User: How can a binder cover a surface where aromatic and aliphatic side chains lie beside acidic groups and exposed loop backbone? The target is the phosphagen kinase N-terminal domain of arginine kinase from Anthopleura japonica, and the design is a helical minibinder of 94 residues.

Target sequence: KSKNAFPDPLNDPKCNPKSLVKKYLTPKVFESLKNKKTKLGITLWDCINSGVVNLDSGVGVYAGDEESYTLFGPLFDAIIEDYHS

Starting binder: SKEEKEKKIKIYQYFFFIMGVIMKAKSKEELEKAMKMAEELLDKYSDHVDEIVEMVRKHVEEDPAARREINKLVSDEEFDRMLEEAKEKVKRRQ

Here is the predicted structure of the unmutated complex.
Amino acid sequence: KSKNAFPDPLNDPKCNPKSLVKKYLTPKVFESLKNKKTKLGITLWDCINSGVVNLDSGVGVYAGDEESYTLFGPLFDAIIEDYHS
Amino acid sequence: SKEEKEKKIKIYQYFFFIMGVIMKAKSKEELEKAMKMAEELLDKYSDHVDEIVEMVRKHVEEDPAARREINKLVSDEEFDRMLEEAKEKVKRRQ
């Protein structure tokens, strides 16, 4: 509900342990990004929605626009590095 | 090399963006619009269209959340056809 609180579903024991959003959206990363918005209005919550509502996802995060890669880089850079290694 | 690393990063960025557009769809009509947007994104990076499309196809095939959400709208066969059509349209425009 609150966009200022860490997404509790990612801490649920049922969350896929391979979930990339679970692995890389730490509380520290969340706090640094939670209030940022791209020029087109994309927020961190837009990018992680799939993983928050679908706990069985192995990825759970997707870019909302091109600016998302730069603005939310602390999340996406880590995920892309994991995905191609 | 630096150029090779940058190309790989760009390919993954396009994959994540295209999947983002696809996963927002809540009806078949919205998915059709999403595929048109995916075409436009693929046009910008057409040298790697086969690789990016294969990444999308494999992700939907293997990720239960992605597959389930898409299957609410179209069958696996329909999705594969939509994706192949988008790929072929991009290749024809080259």

Reply: It has to bury the nonpolar surface while leaving polar groups either a partner or access to water. Every structure and binding effect described here is a computed prediction, not a measurement. Each candidate is made from, and compared with, the baseline, meaning the best design so far.

User: What do F15H and H59Q do together?

Reply: Computed binding is about the same, so the baseline stays. In binder helix 1, His15 keeps the phenylalanine's contact with target Tyr83 and adds a hydrogen bond to target His84. In helix 3, Gln59 still hydrogen-bonds to target Tyr62 but rests on Tyr83 instead of Val59. Gains and losses may cancel.

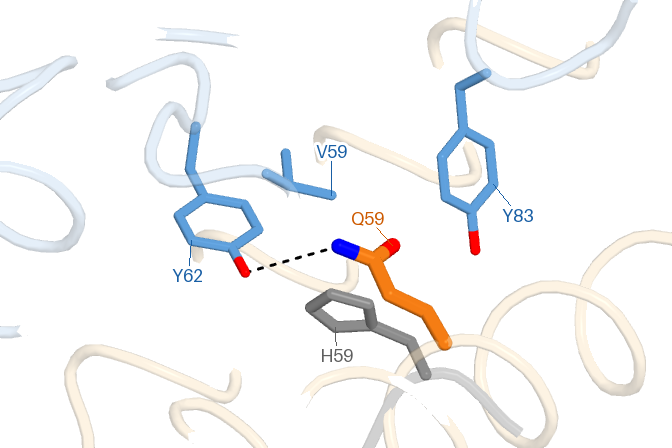
H59Q beside target Val59, Tyr62 and Tyr83, with the old side chain gray, the new one orange and target residues blue. The close-ups each come from a single predicted structure, whose polar contacts are dashed; only those that persist from model to model count as bonds in the text.

User: And F17L?

Reply: The modelled interface improves slightly, and F17L is carried forward. Binder Phe17 lies against target Asp65 and Glu66. Leucine also reaches Ala63 and Tyr69, keeping its backbone hydrogen bond to Tyr69, while binder Lys44 gains a salt bridge to target Glu66. The smaller side chain may fit this loop-to-helix junction more easily.

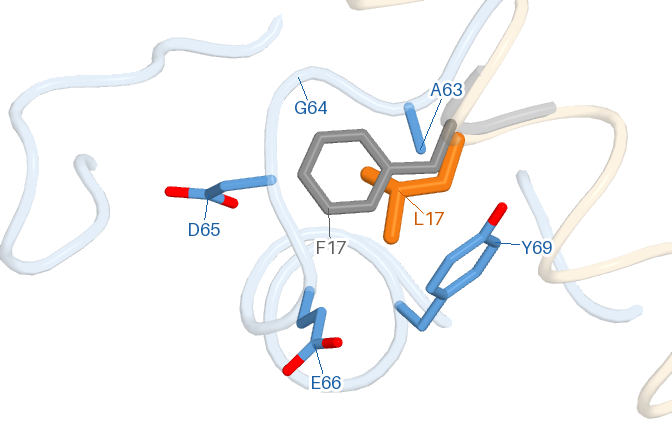
F17L with target Ala63, Asp65, Glu66 and Tyr69.

User: What about K5E with D43E?

Reply: Predicted affinity is higher, and both mutations join the baseline. Binder Lys5 only grazes target His84, whereas Glu5 sits near the like charge of target Glu81. Position 43, in binder helix 2, has no stable target contact either way, and Leu17 stops packing against target Tyr69. These contacts do not explain the gain.

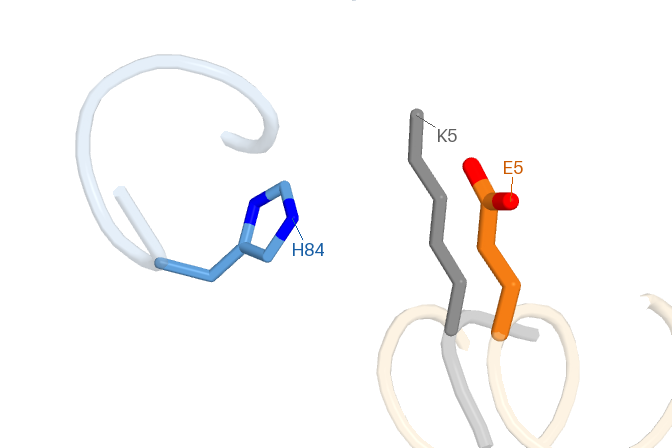
K5E beside target His84.

User: How does the candidate with Q13R and L17F fare?

Reply: It is inferior by the score and is dropped. Binder Arg13 keeps glutamine's contacts with target Tyr69 and adds a salt bridge to Asp77. Binder Phe17 trades target Ala63 for Tyr69, and the bridge from binder Lys44 to target Glu66 disappears. A new salt bridge thus guarantees nothing, though the loss cannot be divided between the two mutations.

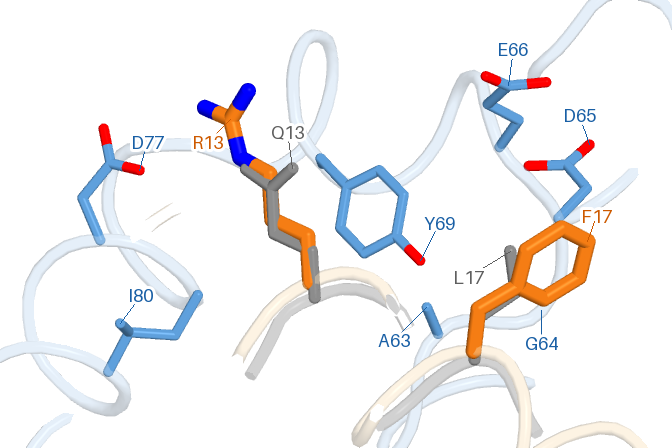
Q13R and L17F with target Ala63, Glu66, Tyr69 and Asp77.

User: What happens with D63E?

Reply: Computed binding goes up slightly, making this the baseline. From the binder loop before helix 4, either acid rests against target Ser57 and hydrogen-bonds to it and to the Gly58 backbone. The extra methylene may place the carboxylate more comfortably. Elsewhere, binder Glu5 gains a hydrogen bond to target His84, and binder Pro64 leaves target Asp56.

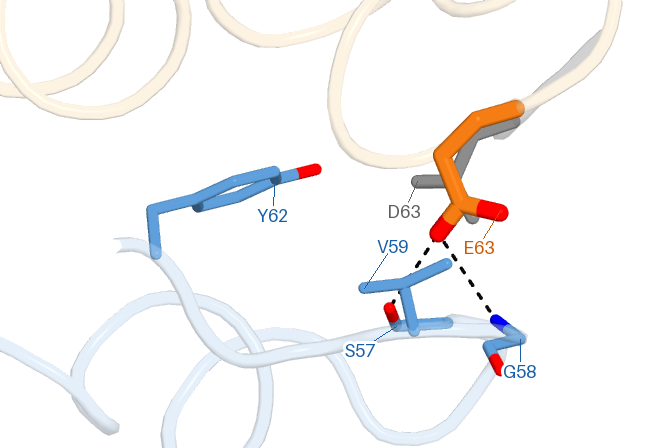
D63E with target Ser57, Gly58, Val59 and Tyr62.

User: And E63Q at the same position?

Reply: Predicted affinity is far lower, so Glu63 stays. Glutamine keeps the bond to target Gly58 but loses both interactions with Ser57. Since the two side chains are nearly equal in size, the charge probably matters: a carboxylate accepts hydrogen bonds more strongly than an amide.

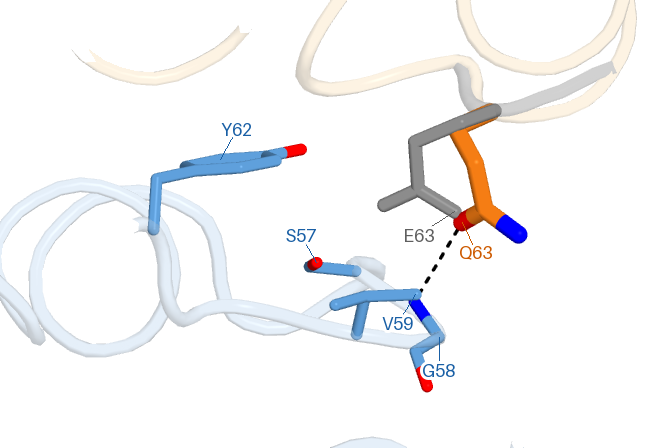
E63Q with target Ser57, Gly58, Val59 and Tyr62.

User: What does F16W do?

Reply: It is probably inferior by the score and is not kept. Binder Phe16 nestles among target Tyr62, Ile79, Ile80 and Tyr83, with a backbone-to-backbone hydrogen bond to Ala63. Tryptophan reaches Val59 and Tyr69 and bonds to His84, but gives up Ile79 and the Ala63 bond. The larger ring may touch more while sitting less snugly.

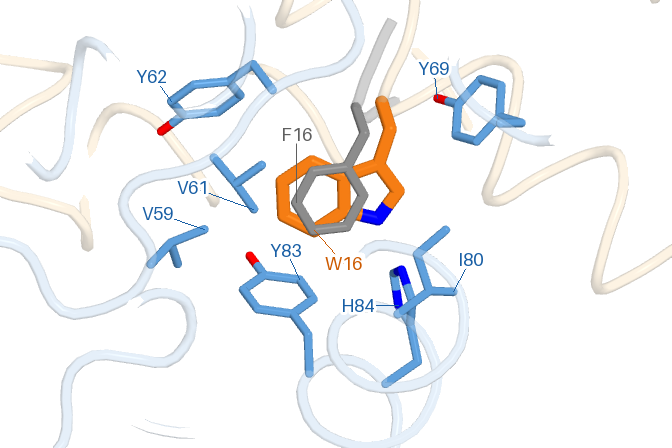
F16W among target Val59, Tyr62, Tyr69, Ile80, Tyr83 and His84.

User: How about E63R?

Reply: The modelled interface deteriorates sharply, and the baseline is unchanged. Glutamate's hydrogen bonds to target Ser57 and Gly58 vanish, and arginine merely brushes Gly58, Val59 and Tyr83. A long, positive hydrogen-bond donor seems poorly suited to a loop that apparently wants an acceptor.

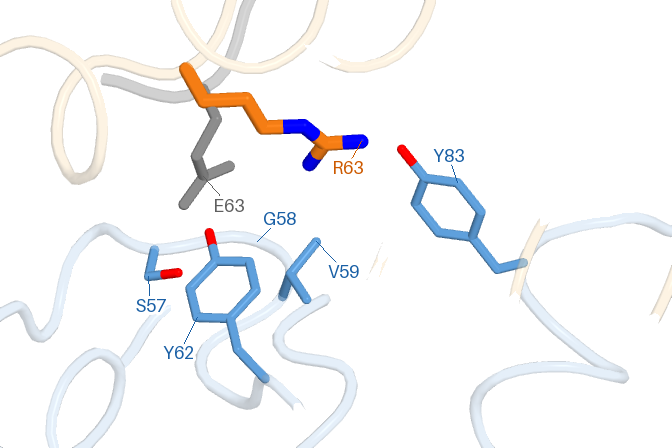
E63R with target Ser57, Gly58, Val59 and Tyr83.

User: What is the effect of Q13F?

Reply: Computed binding goes down, so Gln13 remains. Phenylalanine preserves the packing and backbone hydrogen bond with target Tyr69 and adds contact with Ile80. The contacts offer no clear reason for the decline.

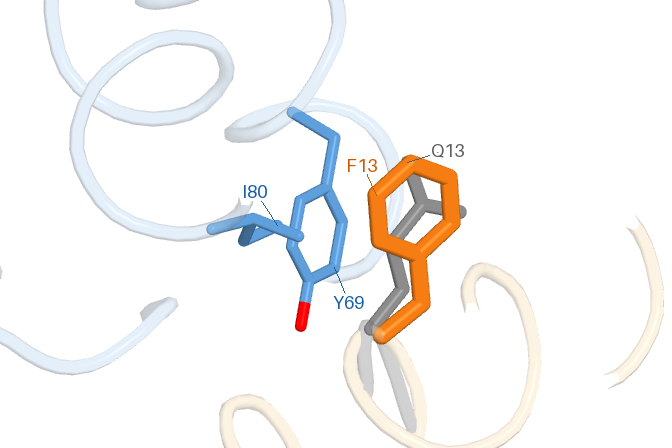
Q13F beside target Tyr69 and Ile80.

User: And L41R, in binder helix 2?

Reply: This mutation is predicted to be harmful and is discarded. Leu41 only skims target Glu66, and arginine finds no lasting partner despite its opposite charge. Binder Lys44 loses its bridge to Glu66, and binder Phe16 its backbone bond to target Ala63, suggesting an indirect disturbance of how the helices sit.

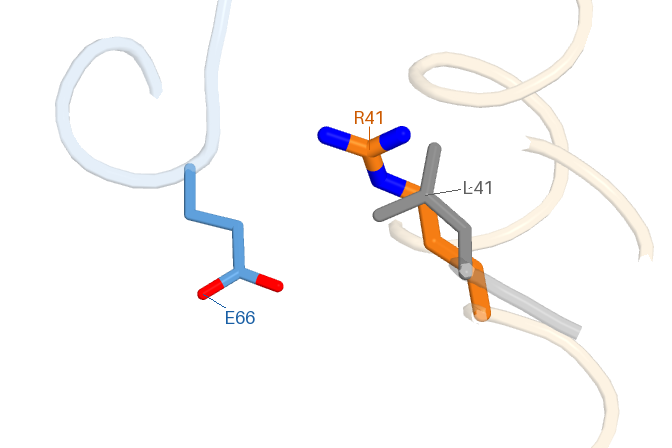
L41R near target Glu66.

User: What about E5K with L41I?

Reply: Predicted affinity is lower, and neither is kept. Binder Lys5 removes the like-charge pairing with target Glu81 but loses the hydrogen bond to His84. Binder Ile41 lacks leucine's faint contact with target Glu66, and binder Leu17 leaves target Ala63. Either mutation could be responsible.

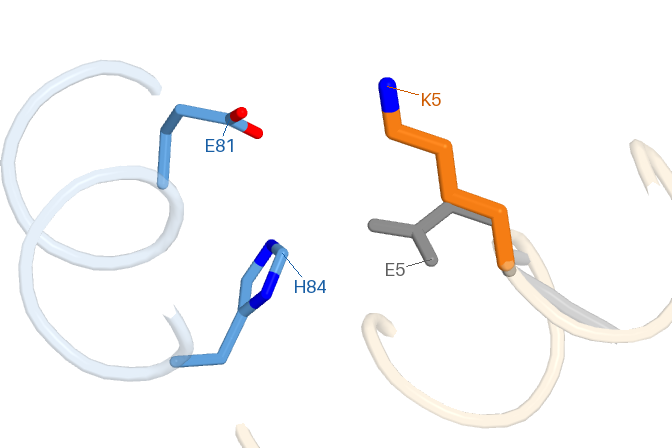
E5K with target Glu81 and His84.

User: How do A66V and E84D fare together?

Reply: This candidate is superior by the score and becomes the baseline. In binder helix 4, position 66 hardly reaches target Tyr62 as either alanine or valine. Position 84, in helix 5, has no persistent target contact before or after. The contacts leave the gain unexplained. Binder Glu63 even loses its interactions with target Ser57, so those alone are unlikely to account for the value of an acid there.

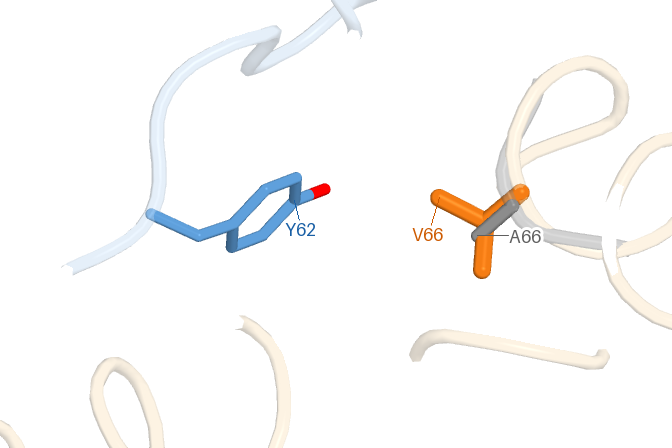
A66V near target Tyr62.

User: What does H59N do?

Reply: Computed binding goes down steeply, so His59 stays. Histidine lies against target Val59 and Tyr62 and hydrogen-bonds to the latter, while asparagine keeps only the bond. Binder Met23 also loses target Tyr62, and binder Phe16 loses target Val59. Since glutamine is tolerated alongside F15H, the position probably needs enough reach to pack as well as bond.

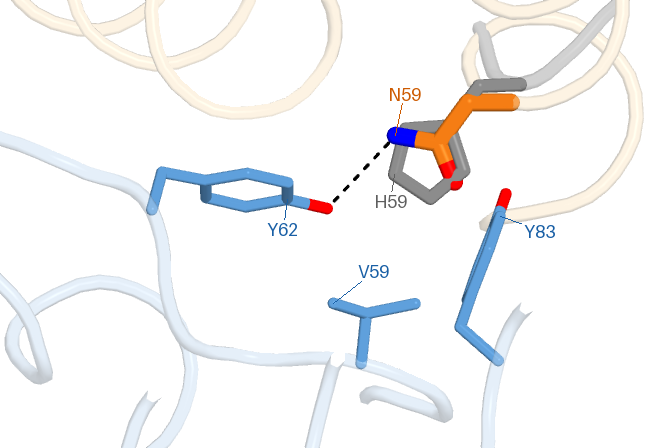
H59N with target Val59, Tyr62 and Tyr83.

User: And Q13F on this baseline?

Reply: The modelled interface again deteriorates, and glutamine is retained. Phenylalanine keeps the interactions with target Tyr69, this time adding Glu66 instead of Ile80. Extra nonpolar contact here fails to help in two backgrounds, perhaps because this spot prefers a side chain that water can solvate.

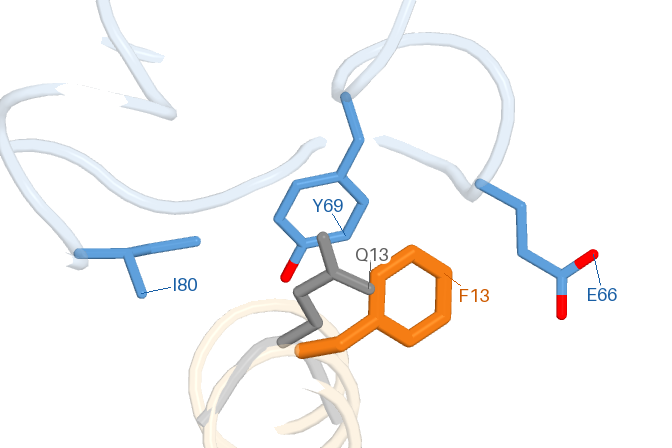
Q13F with target Glu66, Tyr69 and Ile80.

User: What happens with F16Y?

Reply: It is predicted to be very harmful and is rejected. Tyrosine keeps target Tyr62, Ile80 and the Ala63 backbone bond and gains Tyr69, but loses Val59, Ile79 and Tyr83. Binder Phe15 also comes off Tyr83. A hydroxyl is costly to bury without a partner and may push the ring out of its nonpolar seat.

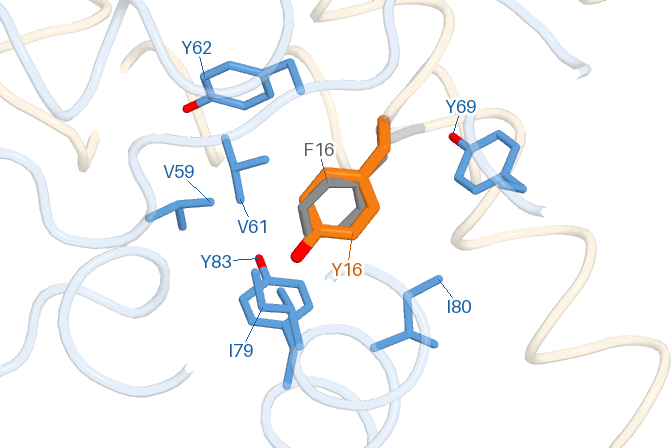
F16Y among target Val59, Tyr62, Tyr69, Ile79, Ile80 and Tyr83.

User: How about M55I?

Reply: It is predicted to be harmless but brings no clear gain, so the baseline stands. Met55, in binder helix 3, has no stable target contact, and isoleucine only grazes target Tyr83. That fits a position at the edge of the interface.

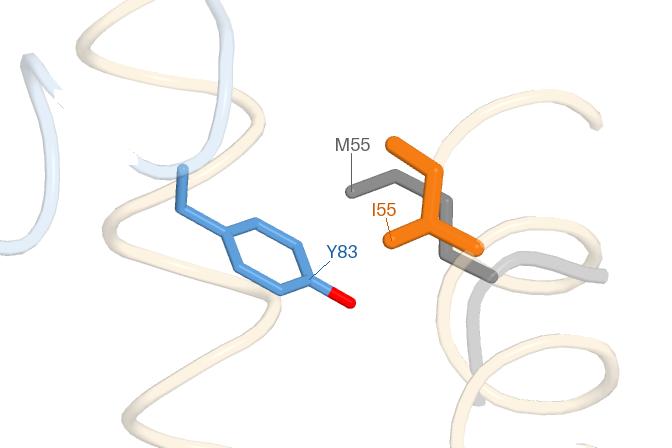
M55I near target Tyr83.

User: Which design is best overall, and what does this target want?

Reply: The best carries K5E, F17L, D43E, D63E, A66V and E84D, and its predicted affinity is far higher than that of the start.

Its sequence is: SKEEEEKKIKIYQYFFLIMGVIMKAKSKEELEKAMKMAEELLEKYSDHVDEIVEMVRKHVEEEPAVRREINKLVSDEEFDRMLDEAKEKVKRRQ

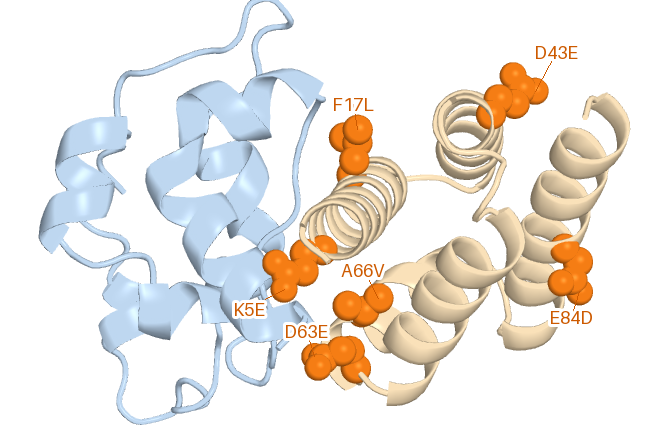
The final complex, with the target pale blue, the binder pale orange and side chains that differ from the start as orange spheres.

The predictions favor a nonpolar center built on binder Phe16, set among target Val59, Tyr62, Ile79, Ile80 and Tyr83. Around it, binder Tyr12 and Phe15 cover target Tyr83, while binder Met19, Met23 and His59 surround target Tyr62, with histidine supplying both packing and a hydrogen bond. Leucine is slightly preferred to phenylalanine at binder position 17.

At the polar edges, they favor glutamine at binder position 13 and an acid at 63, facing the target Gly58 backbone. Binder Lys44 and Arg68 pair with target Glu66 and Asp56, though neither is tested by mutation.

The binder changes to avoid are tyrosine and probably tryptophan at 16, asparagine at 59, glutamine or arginine at 63, phenylalanine at 13 and arginine at 41.